# Fitting a minibinder to the helix and sheet of a RelE/StbE toxin

How do you cover a greasy patch without stranding the charges around it? On the RelE/StbE replicon stabilization toxin from Euryarchaeota, a helix lies against a β-sheet, presenting hydrophobic side chains bordered by arginine, lysine and glutamate. A binder has to bury the former while leaving the latter either paired or in water.

Target sequence: MNEVERKRCVDSLKKLGEDPFTPRSGVSIKKLKGEKRTMYRLRVGDIRFEYFVDGKTVYVVEAFRRGRGYR

Starting minibinder, 83 residues: QLIYDRYKNQPYFKEARGATVVKEREIKLSDDYTLKPLIVEDKDGKRLYYLFFTRRDKDGKEEILDLFKYDRNGRDLKYYKIQ

In silico complex, binder last:
């Protein structure tokens, strides 16, 4: 990972905090189905962040680079 | 637990002083960059979430580049740039 990739991640995570539910230009959100708890995934280039929302709070609990998708 | 113990006395952890660690992880994004989610529970039972974005140099010295934390109302993920 380089500084450009880090800045992209930081910018996307900031935008996620504004609205963690709505997919939109520059904020690639996917709702993950089949989970016991509703989970979401934010894609930033090659990196994925998995999170859930509790009330109005966003909890990022996992991140990984693209591989074969699990869903 | 190492993440919390290492940083617990920093000013940006003032709200988490004396909290119990609920979850603590290190997620390597590359050889140099690490993402560190930390969830703690304070004495009132309130959960506080911190997300550290860190970089490690070749000597193993680690620095926090970015910190995301909740405000005191728990409504939004707040961004704090730490150089």
């Amino acid at each position: 990972m380089n500084e450009v990739e880090r800045k992209r991640c930081v910018d996307s995570l900031k935008k996620l905090g504004e609205d963690p539910f709505t997919p939109r230009s520059g904020v690639s959100i996917k709702k993950l189905k089949g989970e016991k708890r509703t989970m979401y995934r934010l894609r930033v280039g090659d990196i994925r962040f998995e999170y859930f929302v509790d009330g109005k709070t966003v909890y990022v609990v996992e991140a990984f680079r693209r591989g074969r998708g699990y869903r | 637990q190492l993440i919390y113990d290492r940083y617990k006395n920093q000013p940006y952890f003032k709200e988490a002083r004396g909290a119990t660690v609920v979850k603590e992880r290190e997620i390597k994004l590359s050889d140099d960059y690490t993402l560190k989610p930390l969830i703690v529970e304070d004495k009132d039972g309130k959960r506080l979430y911190y997300l550290f974005f860190t970089r490690r140099d070749k000597d193993g010295k680690e620095e926090i580049l970015d910190l995301f934390k909740y405000d005191r109302n728990g409504r939004d993920l707040k961004y704090y740039k730490i150089q």

All structures and binding outcomes here come from computation, and none has been measured. Each round mutates the working design, meaning the best so far, and is judged against it.

## Round 1: Ile27Phe + Gly74Thr + Leu77Ile + Tyr79Trp

Binder Ile27 rests against target Glu62 and Ala63, and the Gly74 backbone hydrogen-bonds to target Thr57. Leu77 grazes the target's Leu13, Gly17 and Val58, while Tyr79 covers its Val10 and Lys14.

The combination is predicted to be deleterious and is dropped. No reliable bound structure emerges. Three side chains grow, so crowding is plausible, but no single mutation can be blamed.

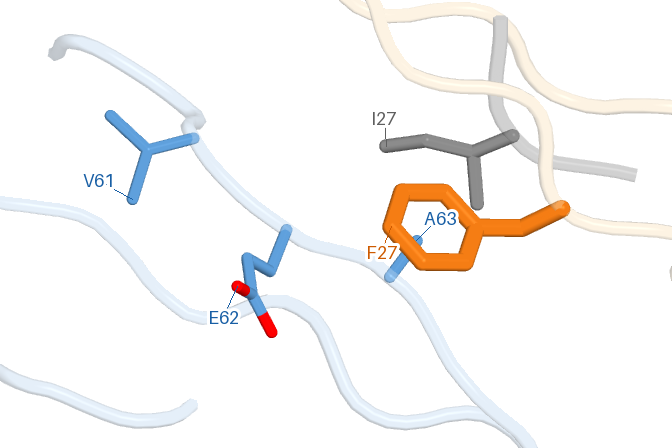
Ile27Phe near target Val61, Glu62 and Ala63, with the old side chain gray, the new one orange and target residues blue. Each close-up shows one of several predicted models, with close polar atoms joined by dashes; some don't hold up in repeat predictions, and the text doesn't count them.

## Round 2: Arg47Val + Tyr49Leu + Phe53Asn + Tyr70Ala

On the binder's third strand, Arg47 has no lasting contact, Tyr49 meets target Tyr59, and Phe53 lies across target Met1, Arg6, Cys9 and Val10. Loop residue Tyr70 brushes target Val58.

This variant is predicted to bind far more weakly and is discarded. Its placement is uncertain, though putting a small polar amide where a ring covered the target helix is a reasonable suspect.

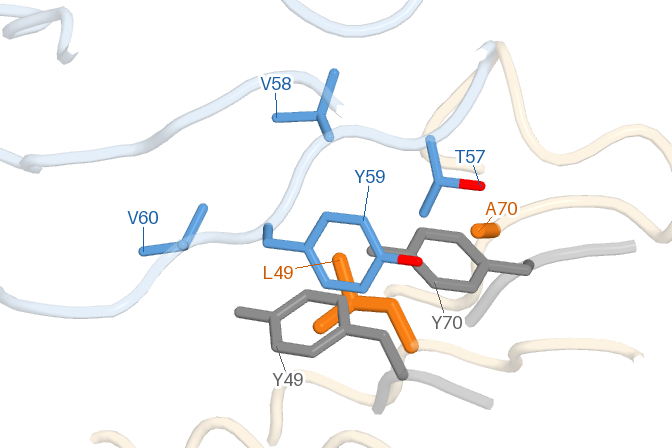
Tyr49Leu and Tyr70Ala beside target Thr57 through Val60.

## Round 3: Phe68Tyr + Tyr70Ile

Binder Phe68, on the fourth strand, sits against Val10, Leu13 and Lys14 of the target helix. Tyr70 only just reaches target Val58.

Weaker binding is predicted, so the starting design stays. There is no dependable complex to inspect. Burying a new hydroxyl could be costly, but the two mutations are not separated.

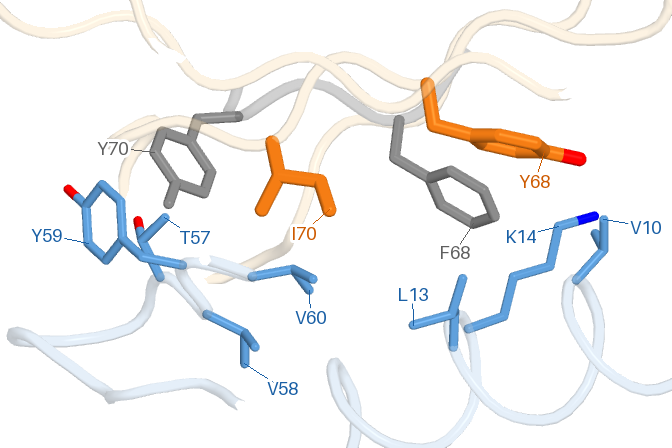
Phe68Tyr and Tyr70Ile with target Val10, Leu13, Lys14 and Thr57 through Val60.

## Round 4: Arg25Gln + Tyr49Leu + Asp66Leu + Phe68Pro

Binder Arg25 and Asp66 form salt bridges with target Glu62 and Arg6, respectively. Tyr49 contacts target Tyr59, and Phe68 contacts the target helix.

The set is predicted to be strongly deleterious and is rejected. No binding mode can be assigned with confidence. Both salt bridges lose a charged partner, and proline, lacking a backbone NH, may also disrupt the strand.

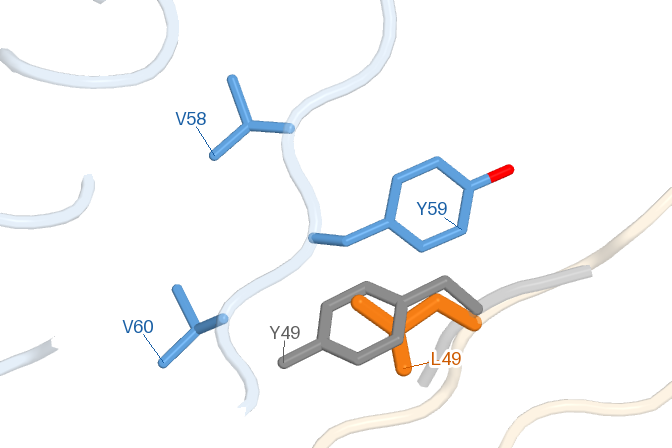
Tyr49Leu, laid onto the earlier design's pose, near target Val58, Tyr59 and Val60.

## Round 5: Lys69Ile

Binder Lys69 follows Phe68 on the fourth strand and makes no consistent contact with the target.

The mutation is predicted to be beneficial and enters the working design. Ile69 does not engage the target either, but binder Leu51 now reaches target Leu13, and binder Tyr70 hydrogen-bonds to the Leu13 backbone and meets target Gly17. Since β-branched residues favor strands, isoleucine may help indirectly by steadying the sheet.

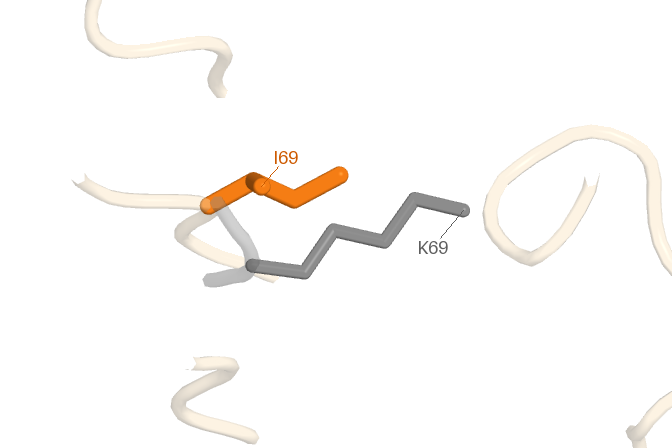
Lys69Ile, with no target residue near enough to draw.

## Round 6: Arg25Lys + Arg55Asn + Asp71Asn + Tyr79Phe

Binder Arg25 pairs with target Glu62 and hydrogen-bonds to the target's Val61 backbone, while Arg55 pairs with target Glu3. Asp71 skims target Lys56 and Thr57, and Tyr79 lies on target Val10 and Lys14.

Predicted binding is much weaker, and the variant is set aside. Without a trustworthy complex, disturbed charge pairing is only a guess at the cause.

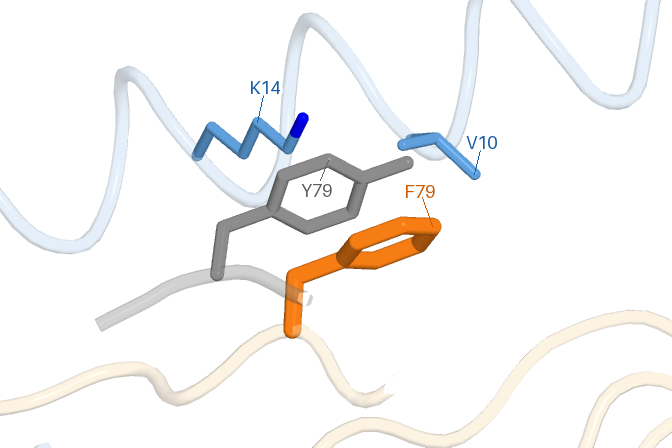
Tyr79Phe next to target Val10 and Lys14.

## Round 7: Asp32Asn + Pro37Leu + Arg75Lys + Asp76Lys

Binder Pro37, in the second strand, touches target Tyr59. In the binder's loops, Asp32 and Asp76 have no stable partners, and Arg75 sits near the like charge of target Lys56.

This variant is predicted to bind more tightly, and all four mutations are carried forward. The binder shifts: Leu37 meets target Val61 and Glu62, the Lys75 backbone hydrogen-bonds to target Thr57, and Lys76 grazes that threonine. Binder Lys23 pairs with Glu62 and takes over the Val61 backbone bond from Arg25, while Ile27 leaves Glu62 and Leu29 leaves target Met1. Removing a strand proline may permit the new fit, although the credit belongs to the set.

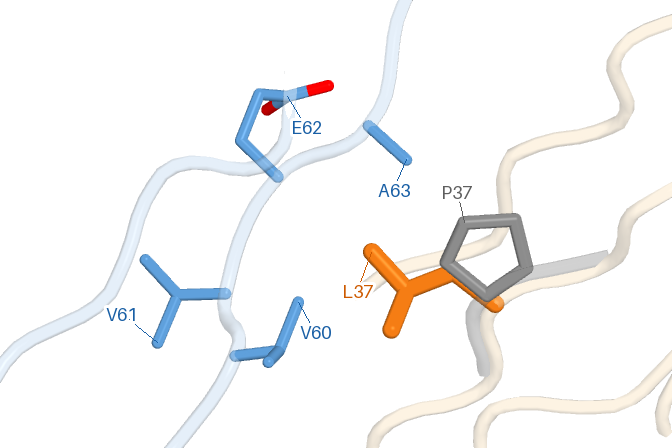
Pro37Leu with target Val60 through Ala63, the old binder laid onto the new pose.

## Round 8: Lys58Glu

This charge reversal falls on a binder loop residue with no persistent target contact.

It is predicted to be neutral and is not kept. Glu58 also stays clear of the target, which probably explains the indifference, although binder Tyr33 gains a hydrogen bond to target Glu3.

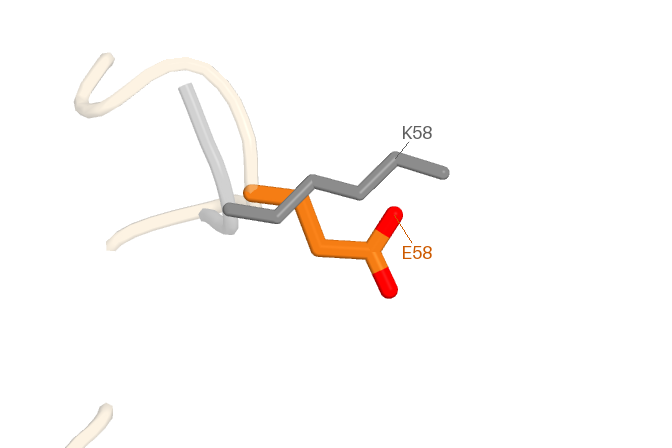
Lys58Glu, with no target residue within drawing range.

## Round 9: Ile27Met

Binder Ile27, on the first strand, now lies along target Ala63, Phe64 and Arg65.

Predicted binding is essentially unchanged, so isoleucine stays. Methionine keeps those contacts and adds target Ile47. Its extra reach may be offset by the cost of ordering a more flexible chain.

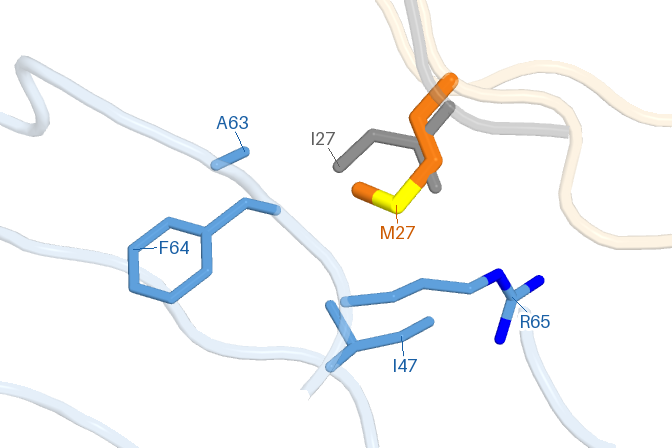
Ile27Met among target Ile47, Ala63, Phe64 and Arg65.

## Round 10: Lys75Arg

Binder Lys75 hydrogen-bonds to target Thr57 through its backbone, and this mutation restores the original arginine.

The reversion is predicted to be neutral, and lysine remains. Arginine makes the same backbone bond, and binder Ser30 gains one to the backbone of target Asn2. Arg75Lys therefore seems unlikely to have driven the gain in round 7.

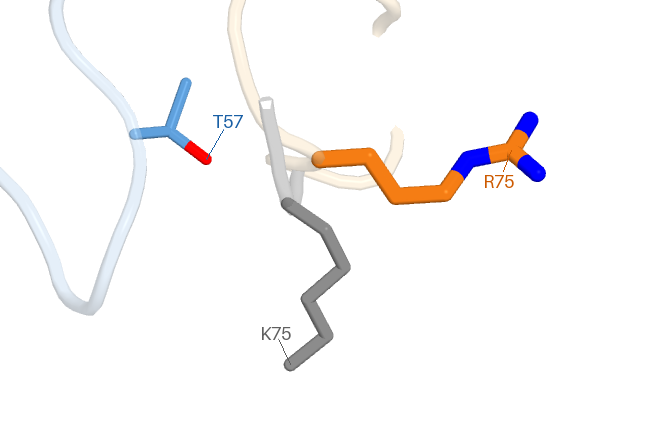
Lys75Arg beside target Thr57.

## Round 11: Ile3Leu + Glu63Ile

Neither Ile3, in the binder's helix, nor Glu63, on its fourth strand, holds a contact with the target.

The pair is predicted to bind more weakly and is dropped. The new residues also stay off the interface, while binder Tyr33 loses its packing against target Glu3. The contacts do not clearly explain this result.

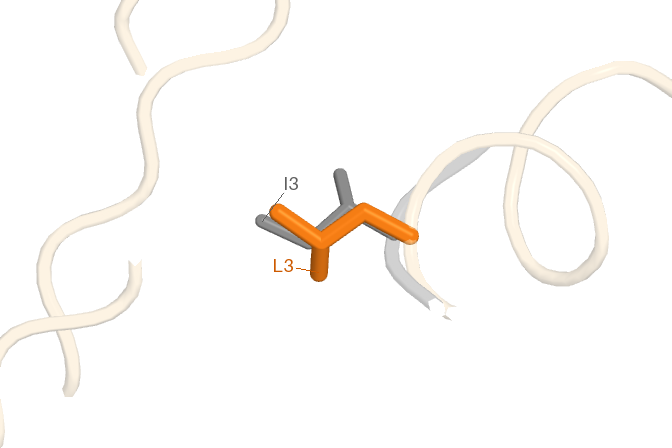
Ile3Leu, with no target residue close enough to show.

## Round 12: Leu51Ile + Tyr70Ala

Binder Leu51, on the third strand, touches the target's hydrophobic Leu13, Phe49 and Val60. Tyr70 now lies along target Val58, Tyr59 and Val60.

Tighter binding is predicted, and both mutations join the working design. Ile51 retains Phe49 and Val60, Ala70 retains only Tyr59, and binder Leu37 gains Val60. A strand-favoring isoleucine and a less bulky loop may let the surfaces settle together. Tyr70Ala was also in the deleterious set of round 2, a reminder that a group's outcome says little about each member.

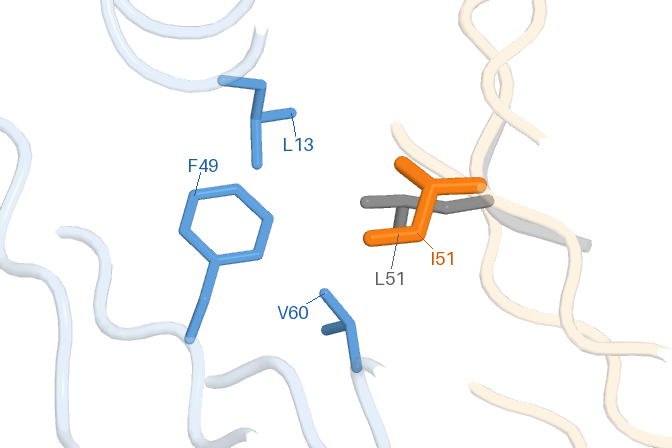
Leu51Ile facing target Leu13, Phe49 and Val60.

## Round 13: Asp71Asn

Binder loop residue Asp71 makes only glancing contact with target Thr57.

Removing its charge is predicted to be neutral, so aspartate is retained. Asn71 forms a backbone hydrogen bond to Thr57, which may merely replace a similar bond to water.

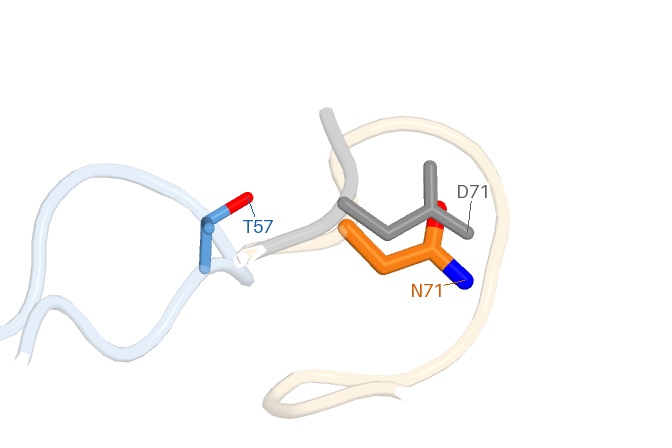
Asp71Asn near target Thr57.

## Round 14: Asp66Thr + Lys75Met

Binder Asp66 forms a salt bridge with target Arg6 and leans on target Val10. Lys75 by now just skims target Lys56 and Thr57.

The variant is predicted to bind far more weakly and is rejected. Thr66 still touches Val10 but offers Arg6 only a hydrogen bond, and Met75 reaches target Leu13 and Val58. Binder Arg72 and Tyr80 gain contacts, whereas Tyr33 comes off target Glu3 and Arg6, and Ala70 off target Tyr59. Either the lost ion pair or a loop rearranged around methionine could be responsible.

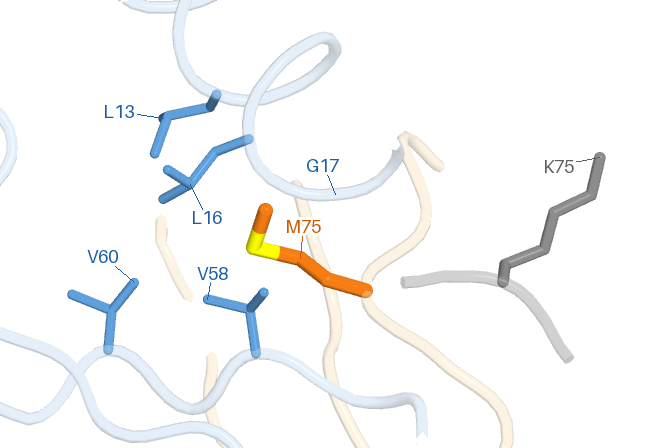
Lys75Met with target Leu13, Leu16, Gly17, Val58 and Val60, the old binder laid onto the new pose.

## Round 15: Ala70Tyr + Lys76Glu

Binder Ala70 touches target Tyr59. In the working design, Lys76 lies against target Gly17, Pro20, Lys56 and Val58, sharing a backbone-to-backbone hydrogen bond with Val58.

Together these mutations are predicted to be deleterious, and neither is adopted. Tyr70 contacts target Val58 and Val60, but Glu76 merely brushes target Thr57. The restored ring may displace the loop, or glutamate may be a poor substitute for lysine's long aliphatic chain.

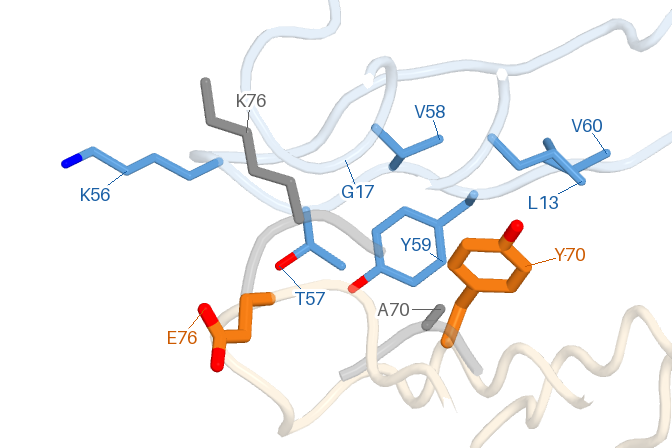
Ala70Tyr and Lys76Glu with target Leu13, Gly17 and Lys56 through Val60.

## Round 16: Leu29Phe + Tyr33Phe + Phe53Tyr + Leu65Ile

All four binder residues touch target Arg6. Leu29 also meets the target's Glu5, Tyr33 its Asn2 and Glu3 (with a hydrogen bond to the latter), and Phe53 its Cys9, Val10 and Leu13.

Binding is predicted to weaken, and the working design stands. The binder docks differently, with Phe29 on target Leu13, Phe49 and Val60, Tyr53 scarcely reaching Val10, and Phe33 and Ile65 disengaged. Several conservative changes in one cluster appear to undo its fit.

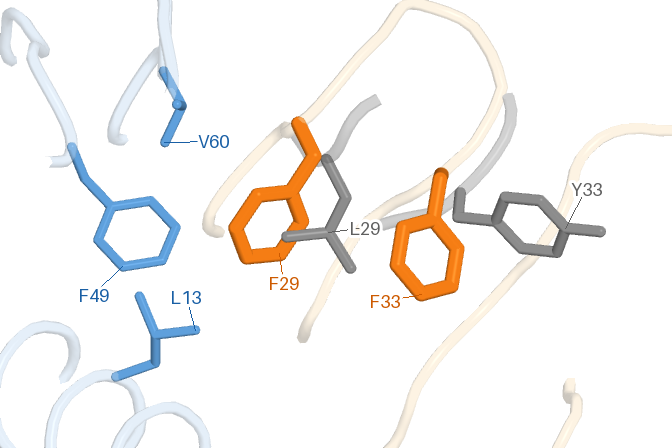
Leu29Phe and Tyr33Phe with target Leu13, Phe49 and Val60, the old binder laid onto the new pose.

## Round 17: Leu37Arg

Binder Leu37 rests on Val60 and Glu62 of the target sheet.

Arginine is predicted to be deleterious, so leucine stays. Arg37 pairs with Glu62 and hydrogen-bonds to the target's Val61 backbone, but binder Lys23 loses its own bond to that backbone and binder Arg25 loses Glu62. The newcomer seems to compete for partners already served, while giving up hydrophobic packing.

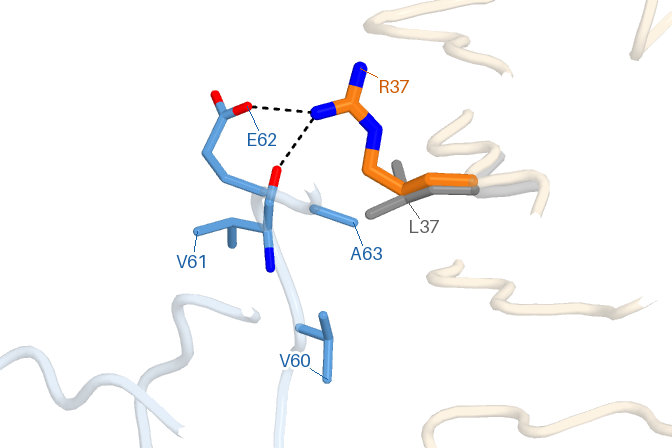
Leu37Arg beside target Val60 through Ala63.

## The final design and what this target wants

The best design is the one from round 12, carrying Asp32Asn + Pro37Leu + Leu51Ile + Lys69Ile + Tyr70Ala + Arg75Lys + Asp76Lys. It is predicted to bind far more tightly than the start, with a confidently modelled interface.

Final sequence: QLIYDRYKNQPYFKEARGATVVKEREIKLSDNYTLKLLIVEDKDGKRLYYIFFTRRDKDGKEEILDLFIADRNGKKLKYYKIQ

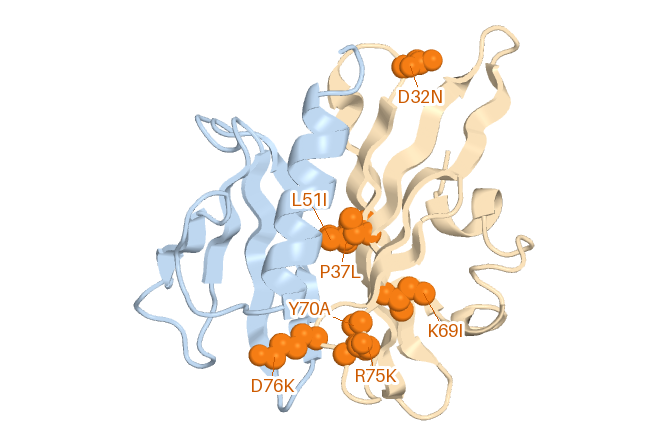
The whole final complex, with the target pale blue, the binder pale orange and side chains that differ from the start as orange spheres.

The predictions favor a hydrophobic binder sheet that covers both parts of the site. Aromatic Phe53, Phe68 and Tyr79 lie on the target helix around Val10, Leu13 and Lys14. Aliphatic Leu35, Leu37, Ile39 and Ile51, together with Tyr49, cover target Phe49 and Tyr59 through Val61. At the edge, binder position 27 accepts isoleucine or methionine.

Around that center, they favor complementary polar groups: binder Lys23 and Arg25 for target Glu62, Asp66 for target Arg6, and Tyr33 for target Glu3. They also favor isoleucine over lysine at binder position 69, despite its lack of contact, and a loop with small Ala70 and with Lys76 against target Val58, though those two were only changed alongside other mutations.

The changes to avoid, by these predictions, are arginine at binder position 37 and, on the evidence of combined mutations, removing the salt bridges or remodelling the residues that cover the target helix. An added contact alone is no reason to keep a mutation, since several leave predicted binding unchanged.